Biochemist: What is the target, and what is the starting binder?

Structural biologist: The target is a ubiquitin-like protease family domain-containing protein from Solanum commersonii, possibly just one domain of it. The binder is a 64-residue minibinder. Every structure and outcome here is a model's prediction, with no laboratory measurement behind it.

Target: MNSKAKNAMKSRLEVNLYKPLDVEKREIFSVFISKKEEERKMYLNGRFNYQDLVSMTDPYFLFECKHVDEISSLMRKRQIWYPKHYDQTDLILDLNFYNTLYDQYNNLREKSLVDGAPPMHEALTSFEMDGDILKYCKGEIPYPYGRKWNGAKRIYTVMNIKNTHFIALKFLMEKGLIQVYDCNIHMCDEPTFLTLIQSILKLWPKLLKQSGMFNHLSEFFLNDAWSYERLKNVPSNNSRATCGPYACVFIDHLLTETDMSCFNDNEVDNFRMKYDVVVLEKELIP

Starting binder: MEEIFEKFEGRLSEEFFEEFKEVYKNYGNKKEYVIDFLIHKLRQTDDEEFADNLIELIEYFKEQ

In silico complex, binder last:
Amino acid sequence: MNSKAKNAMKSRLEVNLYKPLDVEKREIFSVFISKKEEERKMYLNGRFNYQDLVSMTDPYFLFECKHVDEISSLMRKRQIWYPKHYDQTDLILDLNFYNTLYDQYNNLREKSLVDGAPPMHEALTSFEMDGDILKYCKGEIPYPYGRKWNGAKRIYTVMNIKNTHFIALKFLMEKGLIQVYDCNIHMCDEPTFLTLIQSILKLWPKLLKQSGMFNHLSEFFLNDAWSYERLKNVPSNNSRATCGPYACVFIDHLLTETDMSCFNDNEVDNFRMKYDVVVLEKELIP
Amino acid sequence: MEEIFEKFEGRLSEEFFEEFKEVYKNYGNKKEYVIDFLIHKLRQTDDEEFADNLIELIEYFKEQ
Repeated sequence: MNSKAKNAMKSRLEVNLYKPLDVEKREIFSVFISKKEEERKMYLNGRFNYQDLVSMTDPYFLFECKHVDEISSLMRKRQIWYPKHYDQTDLILDLNFYNTLYDQYNNLREKSLVDGAPPMHEALTSFEMDGDILKYCKGEIPYPYGRKWNGAKRIYTVMNIKNTHFIALKFLMEKGLIQVYDCNIHMCDEPTFLTLIQSILKLWPKLLKQSGMFNHLSEFFLNDAWSYERLKNVPSNNSRATCGPYACVFIDHLLTETDMSCFNDNEVDNFRMKYDVVVLEKELIP
Repeated sequence: MEEIFEKFEGRLSEEFFEEFKEVYKNYGNKKEYVIDFLIHKLRQTDDEEFADNLIELIEYFKEQ
């Protein structure tokens, strides 16, 4: 028995992410698309219309940020509902986390380019995090199912590169390392990626320090010693339409500690259907 | 938390309480999430005595 199989055995019910939806679950979708009255309804407190849900199963449909965020919220709900099956030191954020850091970083950079302004490194030294981003650490966001960050060992988020490409980030708190799971690493060259990740690399340690929840970590990780690695041995896509599903599937495998090496475009349609059904049911089962 | 354990210990399974402790530890300041977990457990059981105790716990927690 290999080490991955041994890890899957120690605390798992039969966690198999590739298990086909049973007939009952497939029928939920079939009933949904067959009823005309569903076409006029709004779902999830007005955030989704009928087409937003039907399109998820289209292999050429590009997931929108709201699809990714809804799936992420269901992963947070699953963690609450199944505390024996999901490591409670895992934390799952939303897409707005990166966007907020990116905006704050760029605003600071733009101010530093004005004649007579302090250079960027001095501006960063005195920078204080916006109270809105501190709400993440307190568990006030993401809504729903945000929680306090104290005790977190791994933090996950999806990052939307230039509003065109979804990737998954895994923050390893005790290593000061960000692992990047990207189904198409060639969409963004290394110099461009380094520019985009500066917002995290420069502001993330300040957030951790200002939160007061991570004083047990090495001083280096509170003072700008975080690094990243863009993993090259993760599943890659062939279709540009699949990066949303891929990012969600990466996080799902990481949370369930299952082997992702066999995931590919042939499996994406099954996961599109799975995610659509769980969004309709508001329930993600291990 | 200690008060909840004293009132309901012995009336709900030890397995349930281990799960509840984790949920309460992580989300106890967000009673809607704790209640959502309790309702989820209520939907899963066919044991009427356990269900009655869960309903009482939900009502007790709503009053916090």

Biochemist: Where is the site?

Structural biologist: It centres on the target's helical Ile80 and Trp81, the following loop with Tyr82, Pro83, Lys84 and Gln88, and another loop running from Tyr143 to Gly151. The binder faces it with helices 2 and 3.

Biochemist: Take the binder's glutamate 15 to tyrosine, in helix 2. What happens?

Structural biologist: Predicted affinity is essentially unchanged. Glu15 only grazes the target's Lys84, whereas the tyrosine rests against it. That added contact brings no evident benefit, so the starting design remains the template, the best design so far on which each candidate is built.

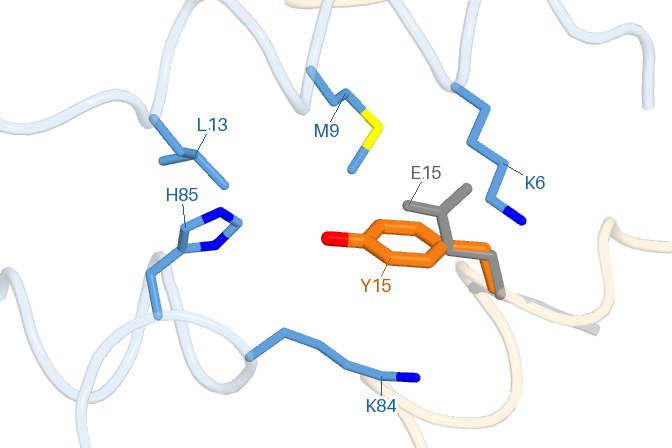
Glutamate 15 to tyrosine near the target's Lys84 and His85, with the old binder overlaid on the new pose, the old side chain gray, the new one orange and target residues blue. Only one of the repeated predictions is pictured each time, with dashes for its possible hydrogen bonds; the text goes by what most predictions agree on, which may be fewer bonds.

Biochemist: What about leucine 12 to phenylalanine, tyrosine 27 to phenylalanine, histidine 40 to phenylalanine and isoleucine 55 to valine together?

Structural biologist: This candidate is predicted to bind worse, and has no reliable placement on the target. In the template, Tyr27 in helix 2 lies against the target's Ile80 and Arg147, and His40 in helix 3 against Trp81 and Tyr82. Leu12, in a loop, and Ile55, in helix 4, make no lasting contact. No single change can be blamed, and none is kept.

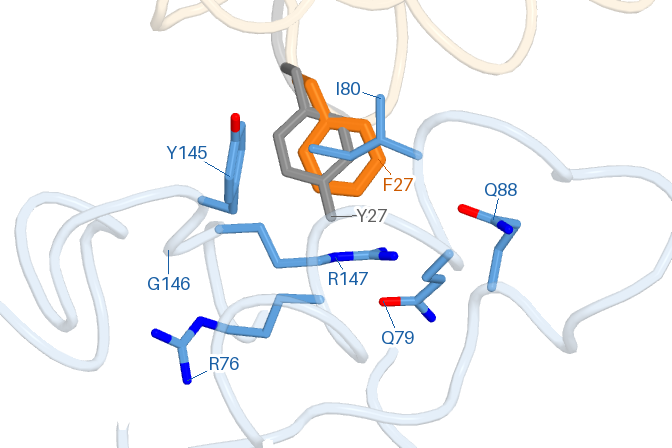
Tyrosine 27 to phenylalanine, with the target's Ile80, Gln88 and Arg147.

Biochemist: And asparagine 26 to phenylalanine, in helix 2?

Structural biologist: Predicted affinity rises. Asn26 hydrogen-bonds to the target's Gln88 and Arg147 and leans on the arginine. Phenylalanine gives up those bonds but packs against both residues. Their flat amide and guanidinium groups can pair well with a ring, which may be worth more than hydrogen bonds that compete with water. This becomes the template.

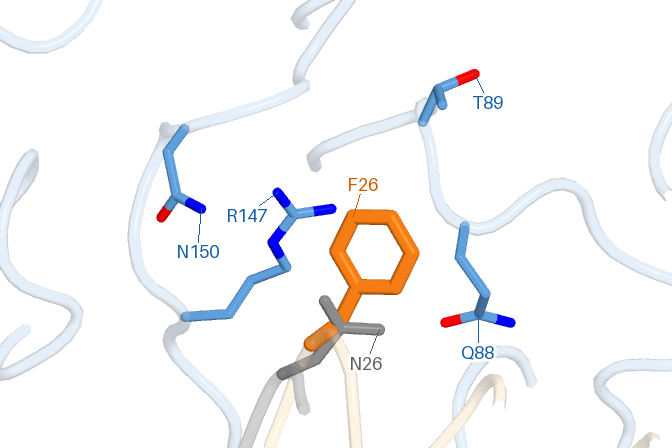
Asparagine 26 to phenylalanine, with the target's Gln88, Thr89, Arg147 and Asn150.

Biochemist: One turn earlier on that helix, what does glutamate 22 to isoleucine do?

Structural biologist: It is predicted to bind better. Glu22 touches only the target's Gln88, while isoleucine also reaches Pro83. A branched hydrocarbon is plausibly a better cover for the nonpolar proline ring than a carboxylate. Ile22 joins the template.

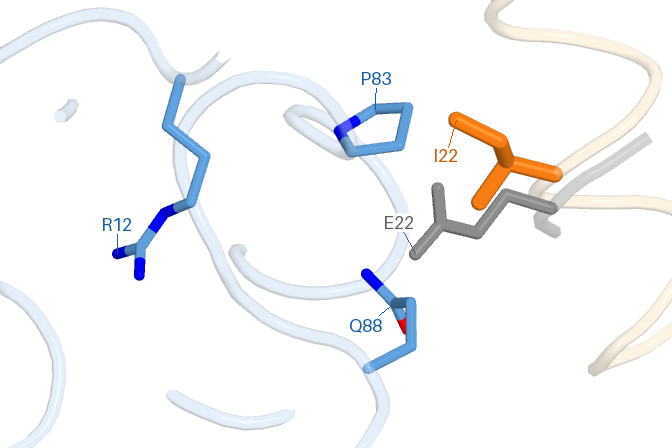
Glutamate 22 to isoleucine, with the target's Arg12, Pro83 and Gln88.

Biochemist: Suppose we combine lysine 30 to aspartate, in the loop between helices 2 and 3, with tyrosine 33 to phenylalanine, in helix 3.

Structural biologist: Predicted affinity falls sharply. Lys30 hydrogen-bonds to the backbone of the target's Gly139, and aspartate holds no steady contact. Phe33 still packs against the target's Ile80 and Tyr145, but loses the tyrosine's hydrogen bond to the Tyr145 backbone. The binder's Asp36 also loses its bond to Tyr145, though His40 gains one to the Trp81 backbone. Either change could be responsible, and both are dropped.

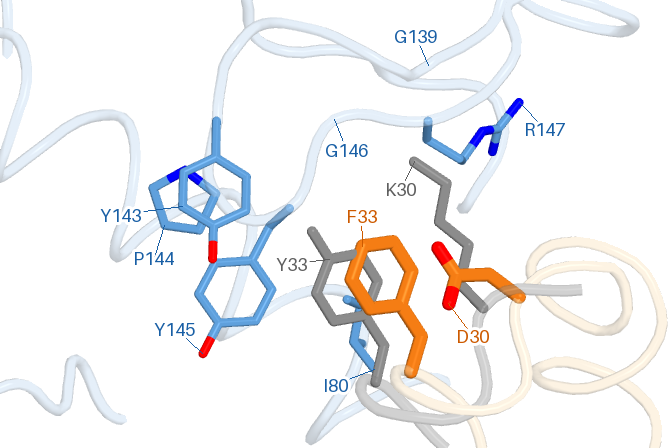
Tyrosine 33 to phenylalanine and lysine 30 to aspartate, with the target's Ile80, Gly139 and Tyr145.

Biochemist: How do tyrosine 27 to aspartate and tyrosine 33 to methionine fare?

Structural biologist: The pair is predicted to bind far worse, with no trustworthy pose. Both tyrosines cover the target's Ile80, with Tyr27 also meeting Arg147 and Tyr33 bonding to Tyr145. Removing both rings probably leaves that patch poorly covered, though their shares cannot be separated. The template stays.

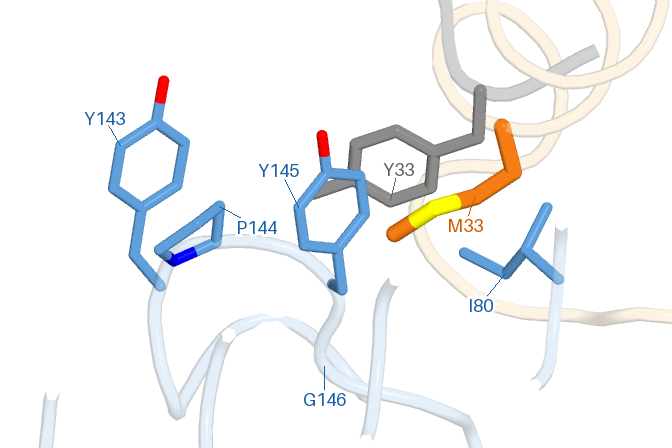
Tyrosine 33 to methionine, with the target's Ile80, Pro144 and Tyr145.

Biochemist: And lysine 30 to aspartate alone?

Structural biologist: Predicted affinity again falls steeply. The template's bond to the target's Gly139 gives way to an uncertain pose. Aspartate cannot donate a hydrogen bond as lysine does, and the target's nearby Glu140 may repel it. It is rejected, and because it does so much damage alone, the earlier pairing says little about Phe33.

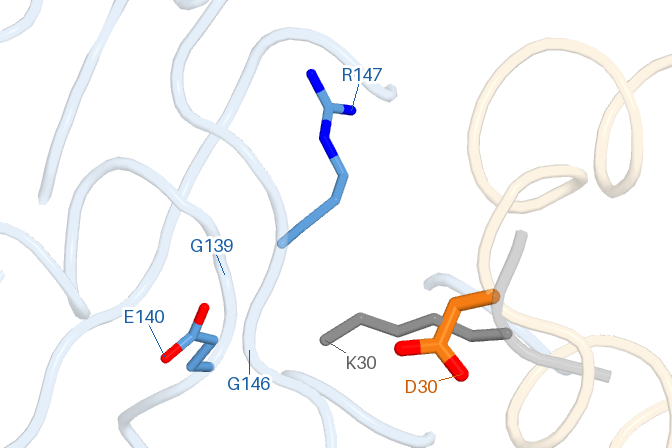
Lysine 30 to aspartate, with the target's Gly139, Glu140, Gly146 and Arg147.

Biochemist: What comes of phenylalanine 26 to tryptophan with histidine 40 to phenylalanine?

Structural biologist: This candidate is predicted to bind better. Where Phe26 meets the target's Gln88 and Arg147, the larger tryptophan lies against Gln88, Thr89 and Gly151. Phe40 keeps the histidine's partners, Trp81 and Tyr82, and offers them a less polar ring, while the binder's Phe37 loses touch with Trp81. Broader coverage at 26 or a better aromatic match at 40 could explain the gain. Both enter the template.

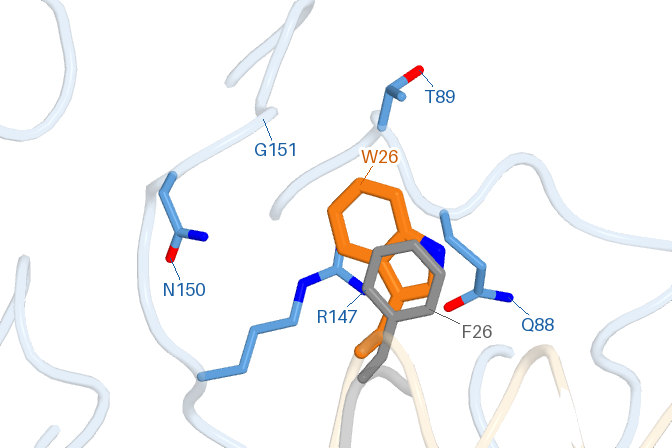
Phenylalanine 26 to tryptophan, with the target's Gln88, Thr89, Arg147 and Gly151.

Biochemist: How about tyrosine 27 to glutamine?

Structural biologist: Predicted affinity falls. In this template, Tyr27 packs against the target's Ile80 and Arg147 and hydrogen-bonds to Gln88 and Arg147. Glutamine keeps only Ile80. The binder's Phe37 regains Trp81, but that apparently does not make up the loss, so tyrosine stays.

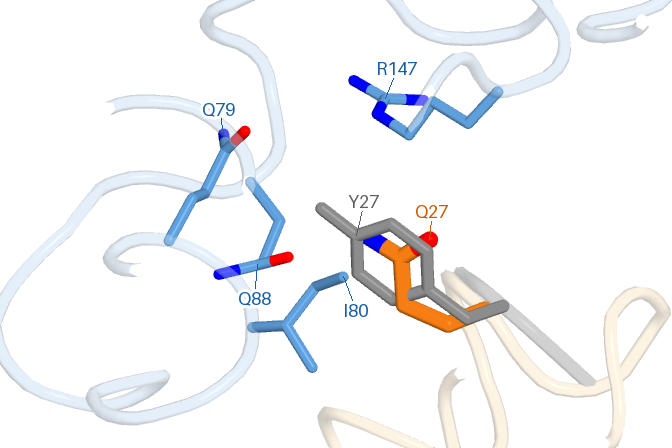
Tyrosine 27 to glutamine, with the target's Gln79, Ile80, Gln88 and Arg147.

Biochemist: And glutamate 19 to glutamine, in helix 2?

Structural biologist: It is predicted to bind worse. Both side chains sit against the target's Pro83 and Lys84, and the binder's Glu15 even gains packing and a salt bridge with Lys84. The contacts do not explain the decline, though losing a negative charge beside the lysine might. Glu19 is retained.

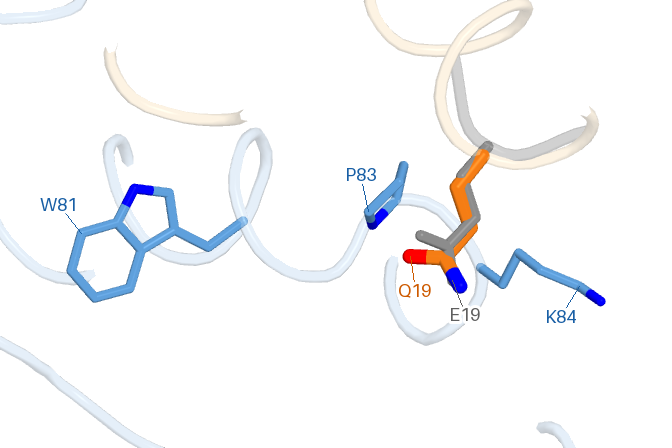
Glutamate 19 to glutamine, with the target's Trp81, Pro83 and Lys84.

Biochemist: Consider tyrosine 27 to glutamine, asparagine 29 to aspartate, lysine 30 to asparagine and isoleucine 35 to leucine.

Structural biologist: Predicted affinity rises. In the binder's loop, Asn29 scarcely reaches the target's Lys148, but Asp29 forms a salt bridge with it. Asn30 loses the Gly139 bond and just brushes Gly146 and Arg147. Gln27 lacks the tyrosine's hydrogen bonds but now packs against both Ile80 and Arg147. Position 35, in helix 3, has no stable contact either way, and the binder's Phe37 recovers Trp81.

Biochemist: Which change deserves the credit?

Structural biologist: The salt bridge is a plausible contributor, but nothing isolates it. Gln27 is unfavorable alone, so its companions seem to compensate or to alter its fit. The Gly139 bond appears dispensable here, suggesting that the trouble with Asp30 is its charge. All four changes pass into the template.

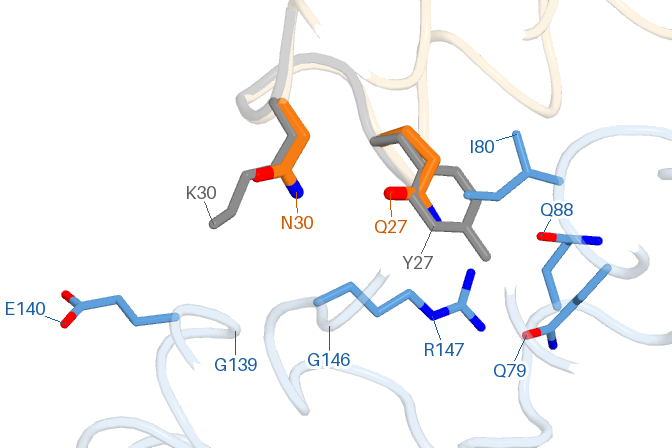
Tyrosine 27 to glutamine and lysine 30 to asparagine, with the target's Ile80, Gly139, Gly146 and Arg147.

Biochemist: What about glutamate 15 to arginine, glutamate 18 to arginine, glutamine 27 to isoleucine and phenylalanine 37 to leucine?

Structural biologist: That set is predicted to bind much worse, and no dependable pose emerges. In the template, Glu18 in helix 2 forms a salt bridge with the target's Lys84, which Glu15 grazes, so arginines could be repelled. Phe37 in helix 3 spans the target's Ile80, Trp81 and Pro83, which leucine may cover less well, and Gln27's fit against Ile80 and Arg147 could also suffer. The cause is unresolved, and the template stands.

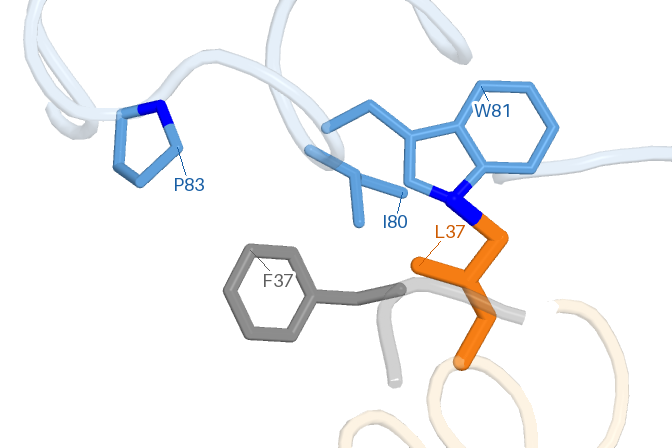
Phenylalanine 37 to leucine, with the target's Ile80, Trp81 and Pro83.

Biochemist: And glutamate 19 to glutamine with phenylalanine 61 to tyrosine, in helix 4?

Structural biologist: Predicted affinity falls. Gln19 keeps the target's Pro83 and Lys84, and neither ring at 61 engages the target. The binder's Glu15 gains a salt bridge with Lys84 and Glu32 a hydrogen bond to Tyr143, while Phe37 loses Trp81. The result echoes Gln19 alone, again suggesting that the charge matters. Neither change is kept.

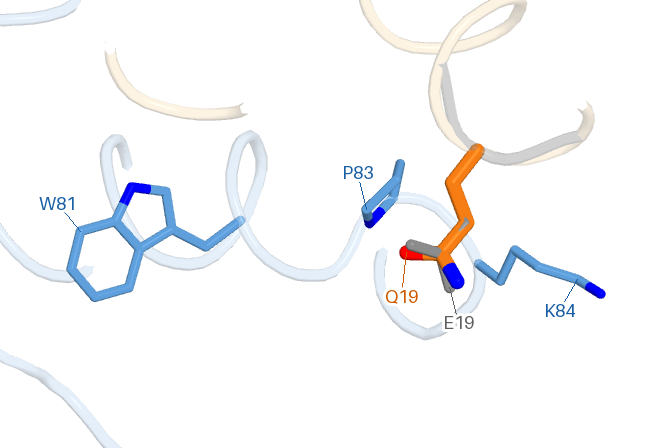
Glutamate 19 to glutamine near the target's Trp81, Pro83 and Lys84, with the old binder overlaid on the new pose.

Biochemist: What does tyrosine 60 to aspartate do, also in helix 4?

Structural biologist: Predicted affinity holds about level. Neither residue makes a lasting contact with the target, which probably explains why such a different side chain is tolerated. The template keeps tyrosine.

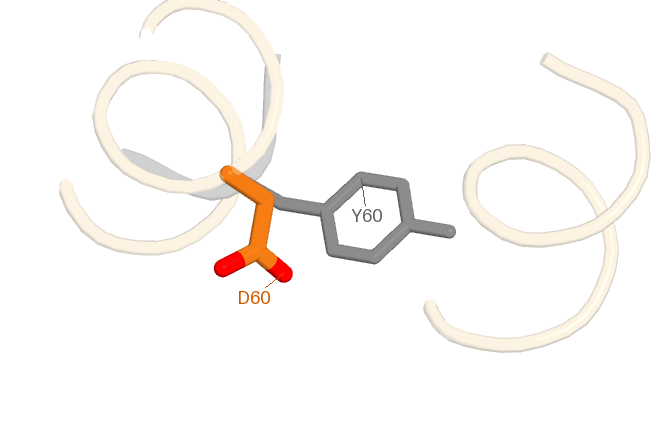
Tyrosine 60 to aspartate, with no target residue near enough to draw.

Biochemist: And glutamate 18 to aspartate?

Structural biologist: It is predicted to bind about as well. The shorter side chain stops packing against the target's Lys84 but preserves the salt bridge, so charge seems to matter more than length. Glu18 remains.

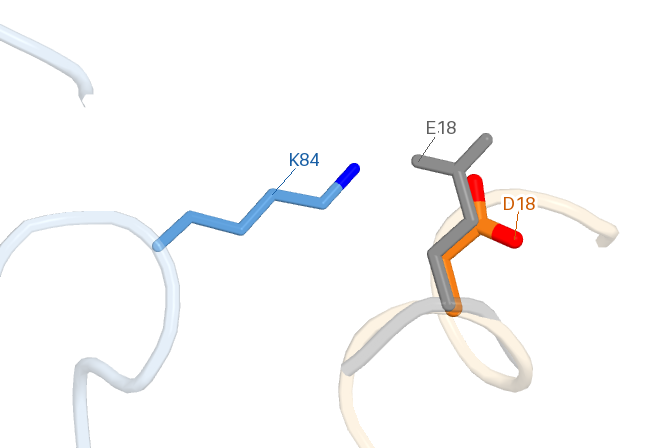
Glutamate 18 to aspartate, with the target's Lys84.

Biochemist: How about glutamate 15 to aspartate, glutamate 18 to aspartate, glutamine 27 to tyrosine and glutamine 44 to glutamate?

Structural biologist: Predicted affinity hardly moves. Asp15 turns a glancing contact with the target's Lys84 into a salt bridge, and Asp18 keeps the glutamate's bridge and packing. Tyr27 retains Ile80 and Arg147 and adds a hydrogen bond to Gln88. Position 44, in helix 3, stays off the target, while the binder's Glu32 gains a bond to Tyr143. The extra polar contacts yield no net gain, and the template is unchanged.

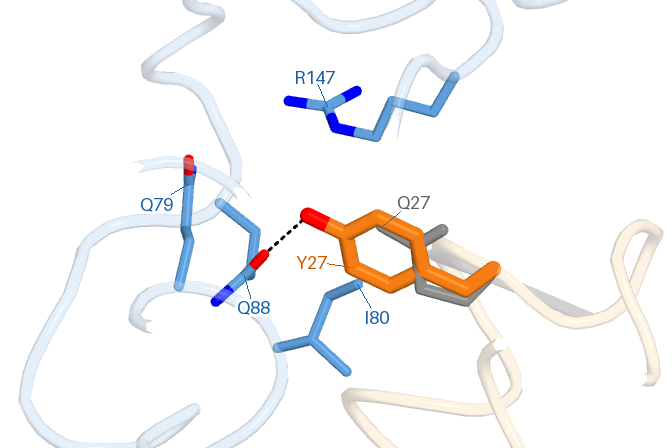
Glutamine 27 to tyrosine, with the target's Gln79, Ile80, Gln88 and Arg147.

Biochemist: Which design is best overall?

Structural biologist: The template carrying Ile22, Trp26, Gln27, Asp29, Asn30, Leu35 and Phe40. It is predicted to bind far better than the start, with a confidently modelled interface.

Final binder: MEEIFEKFEGRLSEEFFEEFKIVYKWQGDNKEYVLDFLIFKLRQTDDEEFADNLIELIEYFKEQ

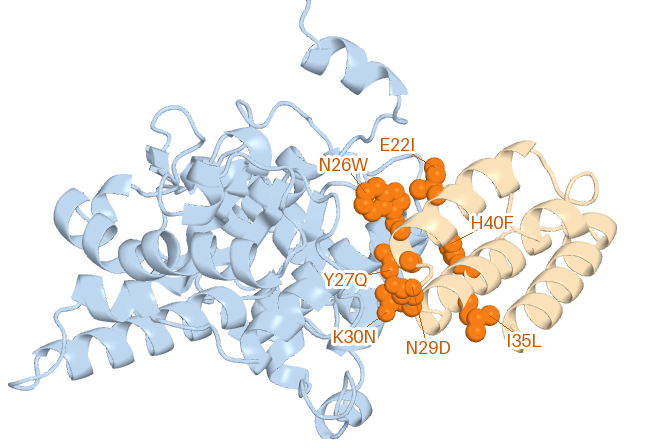
The whole final complex, with the target pale blue, the binder pale orange and side chains that differ from the start as orange spheres.

Biochemist: So what does this target want from a binder?

Structural biologist: The predictions favor a nonpolar, aromatic centre. The binder's Tyr33, Phe37 and Phe40 cover the target's Ile80, Trp81, Tyr82, Pro83 and Tyr145, with hydrogen bonds from Tyr33 to the Tyr145 backbone and from Asp36 to Trp81 and Tyr145, although those positions are never varied alone. Ile22 and Val23 cover Pro83, and a ring at 26 lies against Gln88 and Arg147. Position 27 meets Ile80 and Arg147, accepting glutamine only alongside other changes.

Around that centre, the favored design pairs opposite charges: the binder's acids at 18 and 19 beside the target's Lys84, Asp29 with Lys148, and Arg43 with Glu283. The predictions argue against aspartate at 30, glutamine at 19 and replacing the side chains at 27 and 33 together with aspartate and methionine. They also caution, less directly, against arginines facing Lys84.